# Tuning a minibinder against a GCN5-like N-acetyltransferase

Target, a GCN5-like N-acetyltransferase from Alphaproteobacteria: MIDAILIRPAHPQDFPAMKAILRDTFERTWRPEITEAAARRYIETDIGGGFVAHSGADMLVAEADGRVAGLVHCVDDFIDALHVHSDFQRRGVGRRLLARAEGDIAEKGFPRVRLETDTFNEQARGFYRALGYVETAHYPDEEWQSGLTTVLMEKPLGHVE

Starting design, a minibinder of 80 residues: MDIEELIEKVAKKFFKELAEKKRRMSFLKHAIQFLAALDEFLEELSEDDDDDDFEFDPETTKEFAETFVEYYKQYFESAS

Backbone model:
Amino acid sequence: MIDAILIRPAHPQDFPAMKAILRDTFERTWRPEITEAAARRYIETDIGGGFVAHSGADMLVAEADGRVAGLVHCVDDFIDALHVHSDFQRRGVGRRLLARAEGDIAEKGFPRVRLETDTFNEQARGFYRALGYVETAHYPDEEWQSGLTTVLMEKPLGHVE
Amino acid sequence: MDIEELIEKVAKKFFKELAEKKRRMSFLKHAIQFLAALDEFLEELSEDDDDDDFEFDPETTKEFAETFVEYYKQYFESAS
Repeated sequence: MIDAILIRPAHPQDFPAMKAILRDTFERTWRPEITEAAARRYIETDIGGGFVAHSGADMLVAEADGRVAGLVHCVDDFIDALHVHSDFQRRGVGRRLLARAEGDIAEKGFPRVRLETDTFNEQARGFYRALGYVETAHYPDEEWQSGLTTVLMEKPLGHVE
Repeated sequence: MDIEELIEKVAKKFFKELAEKKRRMSFLKHAIQFLAALDEFLEELSEDDDDDDFEFDPETTKEFAETFVEYYKQYFESAS
């Protein structure tokens, strides 16, 4: 059985599903690692919804079985969002989104792809490492006291195709 | 301090410092770190409350999201 995954530009009709993907990722990955007060603020302020409202038209989505399964957003050589709904994890959606983003960044002439994750997110670090990314910097949050440490990851782009 | 003024001041400081250090993070990471910092300031402002939580009214919630995204776009998306 072959899963048909289509990577395509997002349309406004996708925005509700994209907001749900960001909420799903927040609830499963981030909420256990931050204070309950910060988690309530994230929900109350609807920052994820704001991100989709302002940048969603510039994103790519993965469509599987007629559903929006994931999204990716890039600025220059940096992937600032890559999220897959938990219903579609471990089915290659993330790899497909990442490969498409890498191709687009290479076509723009950038020599590498940059992205970030967190020290606590061992699954993400393992995922990117298996796909050729290396950790190049750590940014502890000493000023804002979130308790989190950002991990910058990079992958050289050697071939456009 | 007015909550709206606090949100603006924290956002300005947060993004200005990231831009000066040439740091890049995902949108969600920016949001999480910003919210953690803001929550500490809000707790200090509500010292006479029992649970230390501050309720956002609907107008303040809308302004918060708009302010955050405006500064994110100004400093992160235009830094290239």

The site combines helices, strands and loops. In the starting complex, binder helix 2 lies against target W30, Y42, I47 and F51, while binder helix 3 covers target T45, I47, G50 and H54. The binder loop leading into helix 2 crosses target strands bearing F78, D80 and E116. Charge matters at the edges, where binder K29 pairs with target D118 and binder D39 with target R41.

All structures and all changes in binding described here come from computation, not experiment. Each round modifies the incumbent, the best design so far, and is compared with it. Changes always refer to binder residues.

## Round 1: E40A and A65I

Together, E40A in helix 2 and A65I in helix 3 are predicted to be neutral. Binder E40 only grazes target W144 and Q145, and alanine makes no lasting contact, so there seems little to lose. The larger I65 rests on target T45, which alanine hardly reaches, but binder F68 loses its contact with target I47. The starting design remains the incumbent.

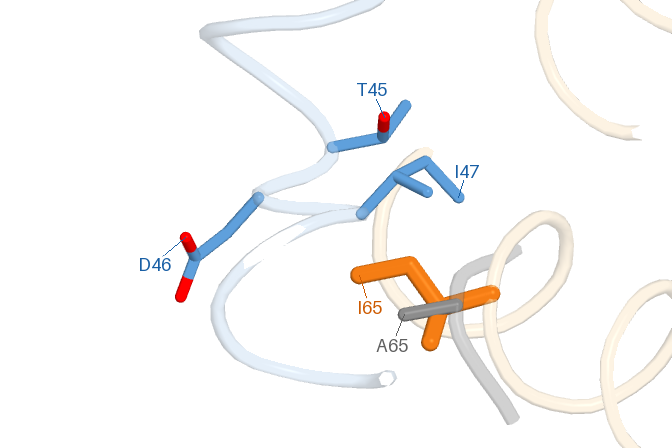
A65I beside target T45, D46 and I47, with the old side chain in gray, the new one in orange and target residues in blue. Only one of the repeated predictions is pictured each time, with dashes for its possible hydrogen bonds; only those that persist from model to model count as bonds in the text.

## Round 2: I32L and E40D

The helix 2 changes I32L and E40D perform on a par with the incumbent in silico. Binder L32 keeps isoleucine's contacts with target W30 and I34 and trades target F26 for Y42, plausibly an even exchange of hydrophobic surface. The shorter acid at position 40 has no stable partner. Neither change is kept.

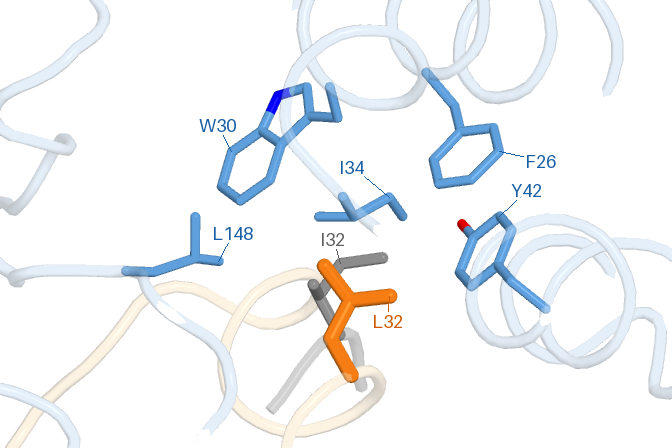
I32L among target F26, W30, I34, Y42 and L148.

## Round 3: L28Q and A65F

With L28Q in helix 2 and A65F in helix 3, the design outperforms the incumbent in silico. Binder L28 lies against target W30 and Y42. Glutamine retains W30, adds target I47 and F51, and forms a hydrogen bond to Y42. Its methylenes can lie against nonpolar surface while its amide satisfies a polar group, which may suit this partly polar, aromatic spot.

Binder F65 spreads across target T45, D46, I47 and G50, where alanine scarcely meets T45. Glycine has no side chain, so it can leave room for a ring to approach the target helix. Either change could account for the gain, and both enter the new incumbent.

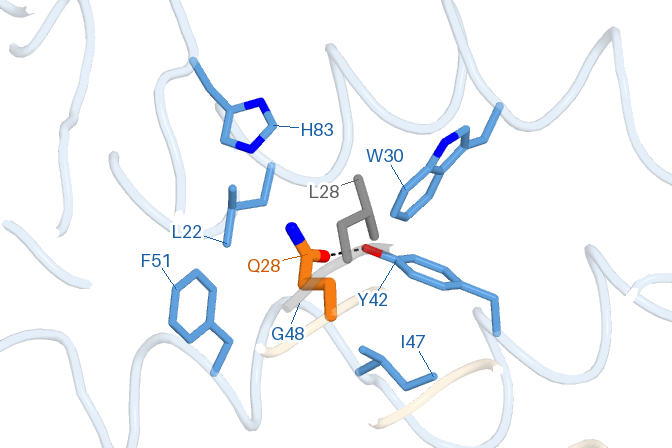
L28Q with target W30, Y42, I47, F51 and their neighbours.

## Round 4: F56I and F65N

Combining F56I, in the loop before helix 3, with F65N is predicted to be deleterious. Binder F56 rests on target R41 and T45, whereas isoleucine holds no consistent contact. N65 makes a hydrogen bond to the backbone of target T45 but gives up the ring's broad coverage, and binder Q28 loses target I47 and F51. One hydrogen bond apparently cannot repay the removal of two aromatic side chains, though their separate costs are unknown. Both phenylalanines stay.

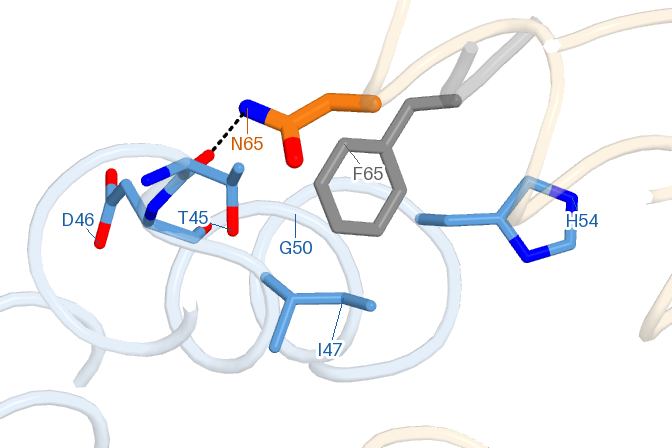
F65N beside target T45, D46, I47, G50 and H54.

## Round 5: Q33L

On its own, Q33L in helix 2 is predicted to be neutral. Glutamine just brushes target D141, while leucine settles against both D141 and W144. The pose shifts, however: binder S26 gains a hydrogen bond to target E116, and binder Q28 and A31 both lose target I47. Gains on one side may simply offset losses on the other. The incumbent keeps Q33.

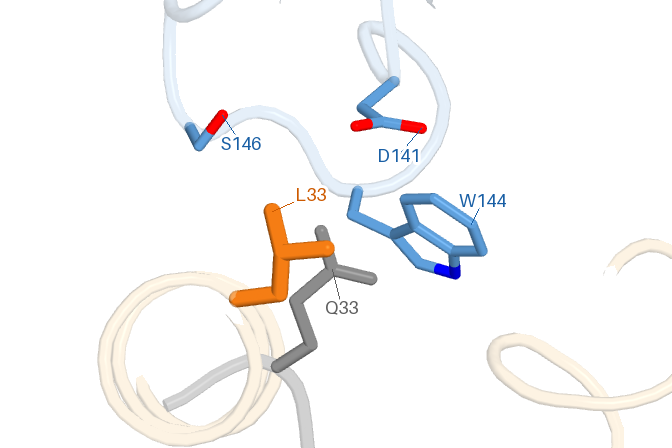
Q33L near target D141, W144 and S146.

## Round 6: Q28N

Q28N underperforms the incumbent in silico by a wide margin. Binder Q28 touches target W30, I47 and F51 and hydrogen-bonds to Y42. With asparagine, the complex cannot be placed reliably, so there are no new contacts to interpret.

The amide is the same but sits one methylene closer to the backbone. A reasonable inference is that it no longer reaches its partner and leaves a polar group unsatisfied in hydrophobic surroundings. Leucine, which is nonpolar, would escape that penalty. Q28 is retained.

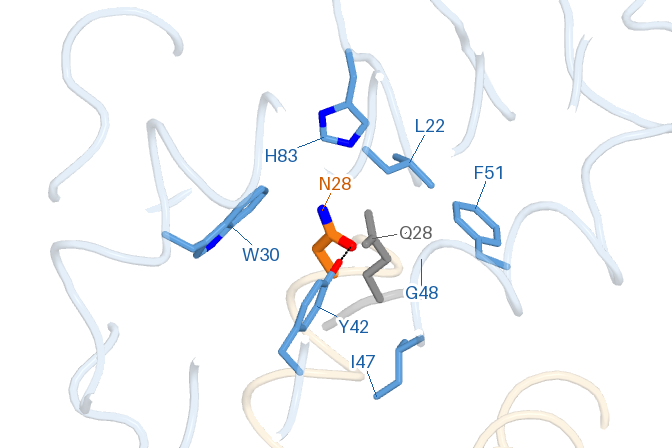
Q28N in the region of target W30, Y42, I47 and F51.

## Round 7: F65I

The single change F65I is predicted to be deleterious. Isoleucine touches only target T45, giving up the ring's contacts with D46, I47 and G50. Binder Q28 again loses target I47 and F51, although binder F27 picks up I47.

This round isolates position 65 and suggests that hydrophobicity alone is insufficient. Alanine, asparagine and isoleucine all reach no further than target T45, whereas phenylalanine spans the patch. F65 stays in the incumbent.

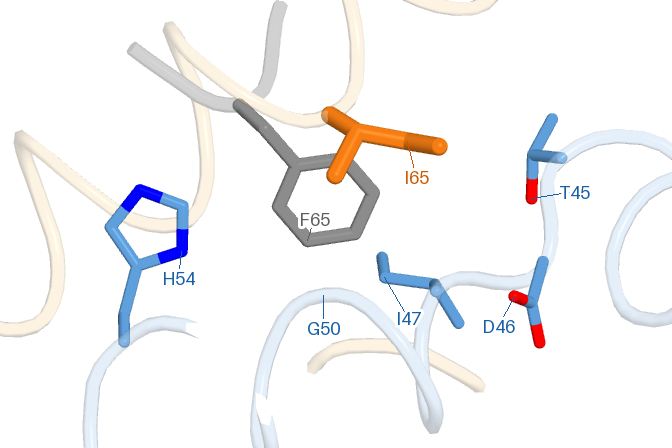
F65I against target T45, D46, I47, G50 and H54.

## Round 8: V69T and K73Y

A design carrying V69T and K73Y, both in helix 3, underperforms in silico. The original side chains only skim target H54. Both replacements lie against it, and Y73 adds a hydrogen bond to target S55.

These local gains do not explain the result. The cost may lie elsewhere, since binder F27 loses its backbone hydrogen bond to target D80 and binder Q28 loses target F51. Both changes are dropped.

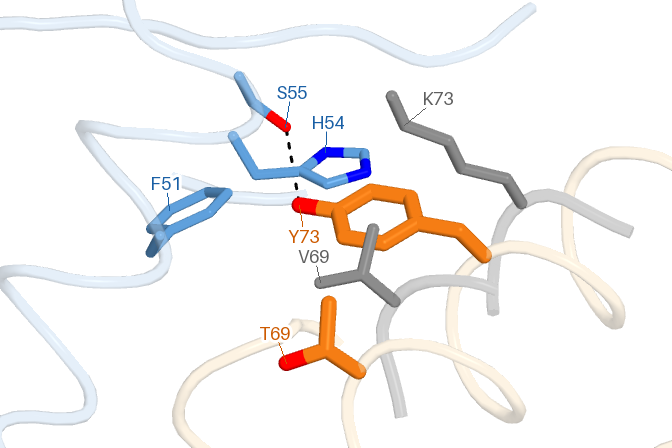
K73Y and V69T near target F51, H54 and S55.

## Round 9: M25I and V69N

Pairing M25I, in the loop before helix 2, with V69N is predicted to be deleterious. Before and after, binder position 25 is in marginal contact with target F78, D80 and E116, as is position 69 with target H54. The differences appear elsewhere: binder Q28 loses target I47 and F51, and binder I32 loses target Y42.

A β-branched residue might constrain the loop differently, but the contacts do not identify which change is responsible. The incumbent stands.

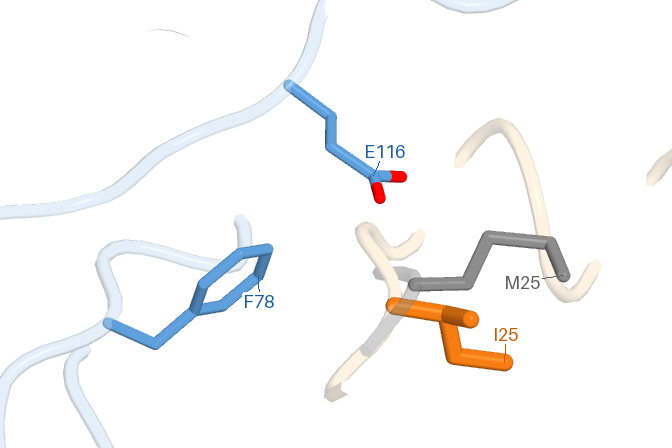
M25I next to target F78 and E116.

## Round 10: F27K and K29R

Introduced together at the start of helix 2, F27K and K29R underperform in silico. In the incumbent, binder F27 rests on target F51 and its backbone hydrogen-bonds to target D80. Binder K29 lies along target W30 and forms a salt bridge with D118.

The variant gives no dependable binding geometry. Lysine may be a poor substitute for a ring against F51, or arginine's bulkier head may not fit where lysine's does. The two possibilities cannot be separated, and neither change is adopted.

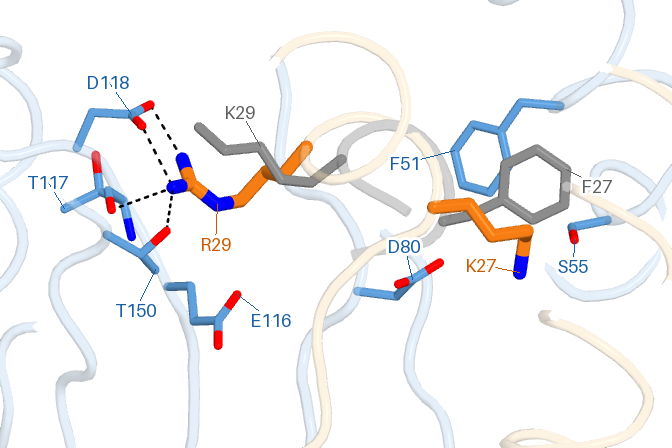
K29R and F27K with target F51, D80, E116, D118 and nearby residues.

## Round 11: L35R

L35R, in helix 2, is predicted to be beneficial. Leucine contacts target R41, T45 and I47. Arginine keeps the first two and adds a hydrogen bond to T45, while binder K29 gains a salt bridge with target E143.

Placing arginine beside target R41 might seem unfavorable. Its long stem can preserve packing, however, while its tip finds a polar partner, and the nearby binder D39 may temper the repulsion. R35 joins the incumbent.

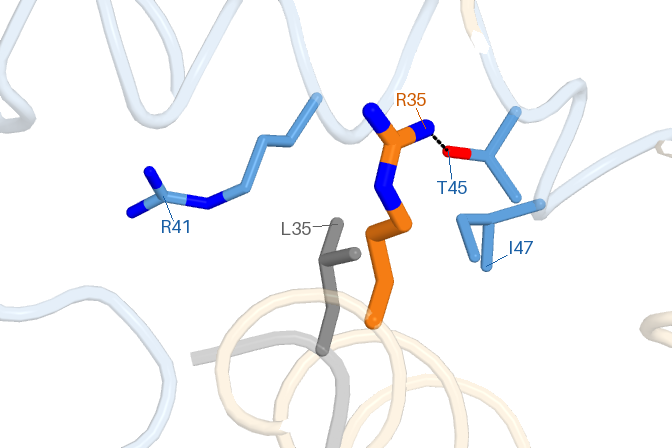
L35R alongside target R41, T45 and I47.

## Round 12: A31L and D39N

The predicted effect of A31L with D39N, both in helix 2, is neutral. Binder L31 touches target I47 just as alanine does, so its extra bulk finds no new partner, and binder Q28 loses that same residue. N39 lies against target R41, which D39 only grazes in this incumbent, but it lacks the complementary charge. A31 and D39 remain.

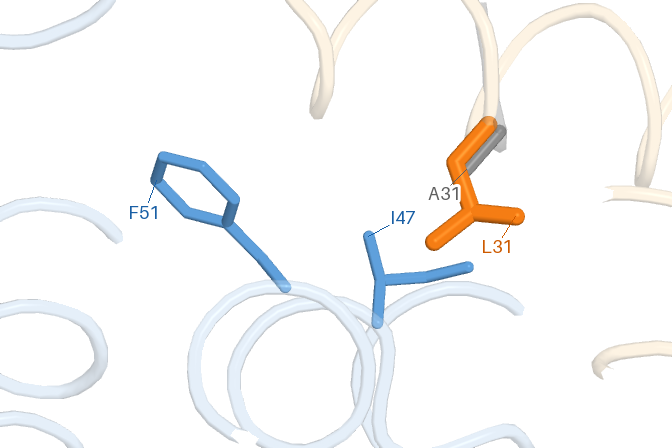
A31L near target I47 and F51.

## Round 13: F27Y and V69N

F27Y in helix 2 and V69N in helix 3 jointly outperform the incumbent in silico. Tyrosine preserves phenylalanine's contact with target F51 and the backbone hydrogen bond to D80, and extends to target G50 and H54. Binder N69 rests on H54, as valine does here, and also hydrogen-bonds to it.

An aromatic ring with a polar tip plausibly suits the boundary between F51 and a histidine. V69N also appears in the underperforming pair of round 9, so its value may depend on context, and neither change is tested alone. Both are carried forward.

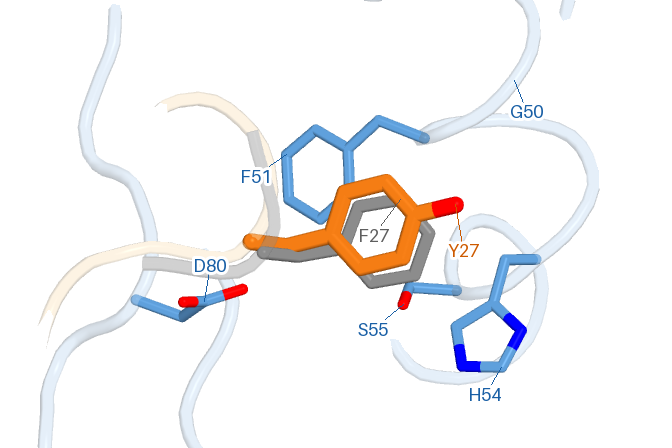
F27Y with target G50, F51, H54, S55 and D80.

## Round 14: P58D

In silico, P58D in helix 3 neither outperforms nor underperforms the incumbent. Neither proline nor aspartate makes a persistent contact with the target, consistent with a position outside the interface. P58 is kept.

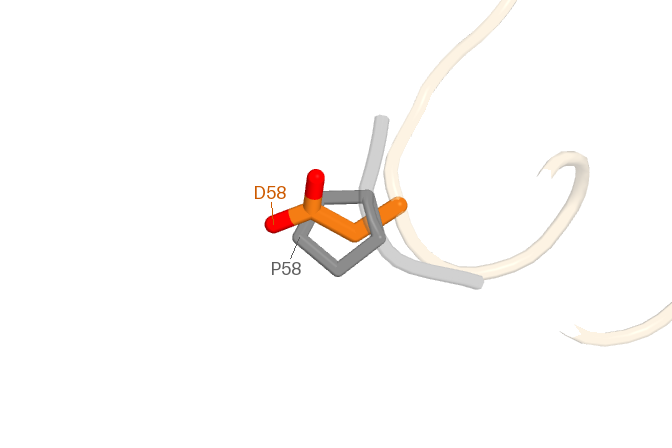
P58D, with no target residue close enough to be drawn.

## Round 15: I32L and F56M

The combination of I32L in helix 2 and the loop change F56M is predicted to be beneficial. Binder L32 touches target R41 and Y42, as isoleucine does. M56 keeps phenylalanine's contact with target T45 but not E44. Further away, binder K29 exchanges a salt bridge with target D141 for one with E116, and binder M25 gains target T150. Binder N69 loses its hydrogen bond to target H54.

The contacts at the changed positions do not explain the gain, which may reflect a subtle reseating of the binder. I32L is part of a neutral pair in round 2, but on a different background, so the credit cannot be handed to M56. Both changes are kept.

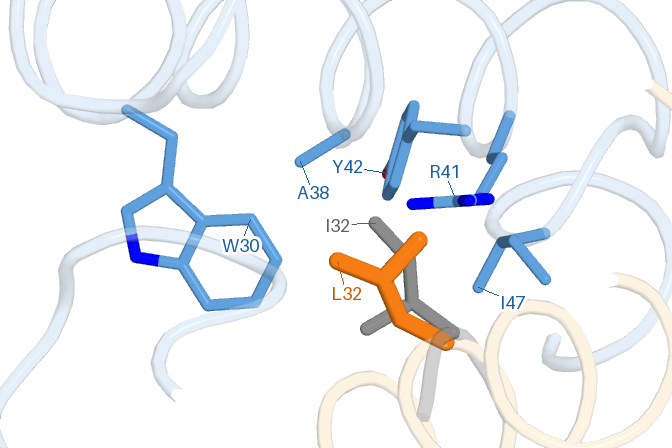
I32L among target W30, A38, R41, Y42 and I47.

## The final design

The best design overall comes from round 15: MDIEELIEKVAKKFFKELAEKKRRMSYQKHALQFRAALDEFLEELSEDDDDDDFEMDPETTKEFFETFNEYYKQYFESAS

It carries F27Y, L28Q, I32L, L35R, F56M, A65F and V69N. It far outperforms the starting design in silico, and its interface is predicted with confidence.

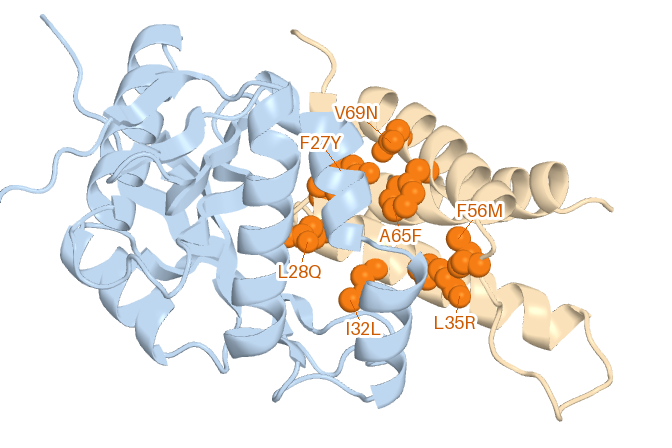
The whole final complex, with the target in pale blue, the binder in pale orange and side chains that differ from the start as orange spheres.

## What the predictions favor for this target

The modelled interface centres on the target stretch from R41 to H54. The clearest preferences are for glutamine at binder position 28, reaching target Y42 between I47 and F51; phenylalanine at 65, covering target T45, I47 and G50; and arginine at 35, which both packs against and hydrogen-bonds to target T45.

Evidence from paired changes also favors an aromatic residue at binder position 27, with tyrosine spanning target G50, F51 and H54, and asparagine at 69 beside H54. Leucine at 32 lies against target R41 and Y42, and methionine at 56 against T45. In the final model, binder K29 anchors the acidic side of the site through target E116 and D118, while binder D39 and D53 pair with target R41 and R40.

The predictions argue most strongly against shortening binder Q28 to asparagine. They also disfavor smaller replacements for F65 and the pairs F27K with K29R, V69T with K73Y, and M25I with V69N. The changes tried at positions 31, 33, 39, 40 and 58 bring no predicted gain. Overall, the predictions favor side chains long enough to cover the target's nonpolar surface and, where available, reach a polar partner. Extra contacts at the rim are not enough on their own.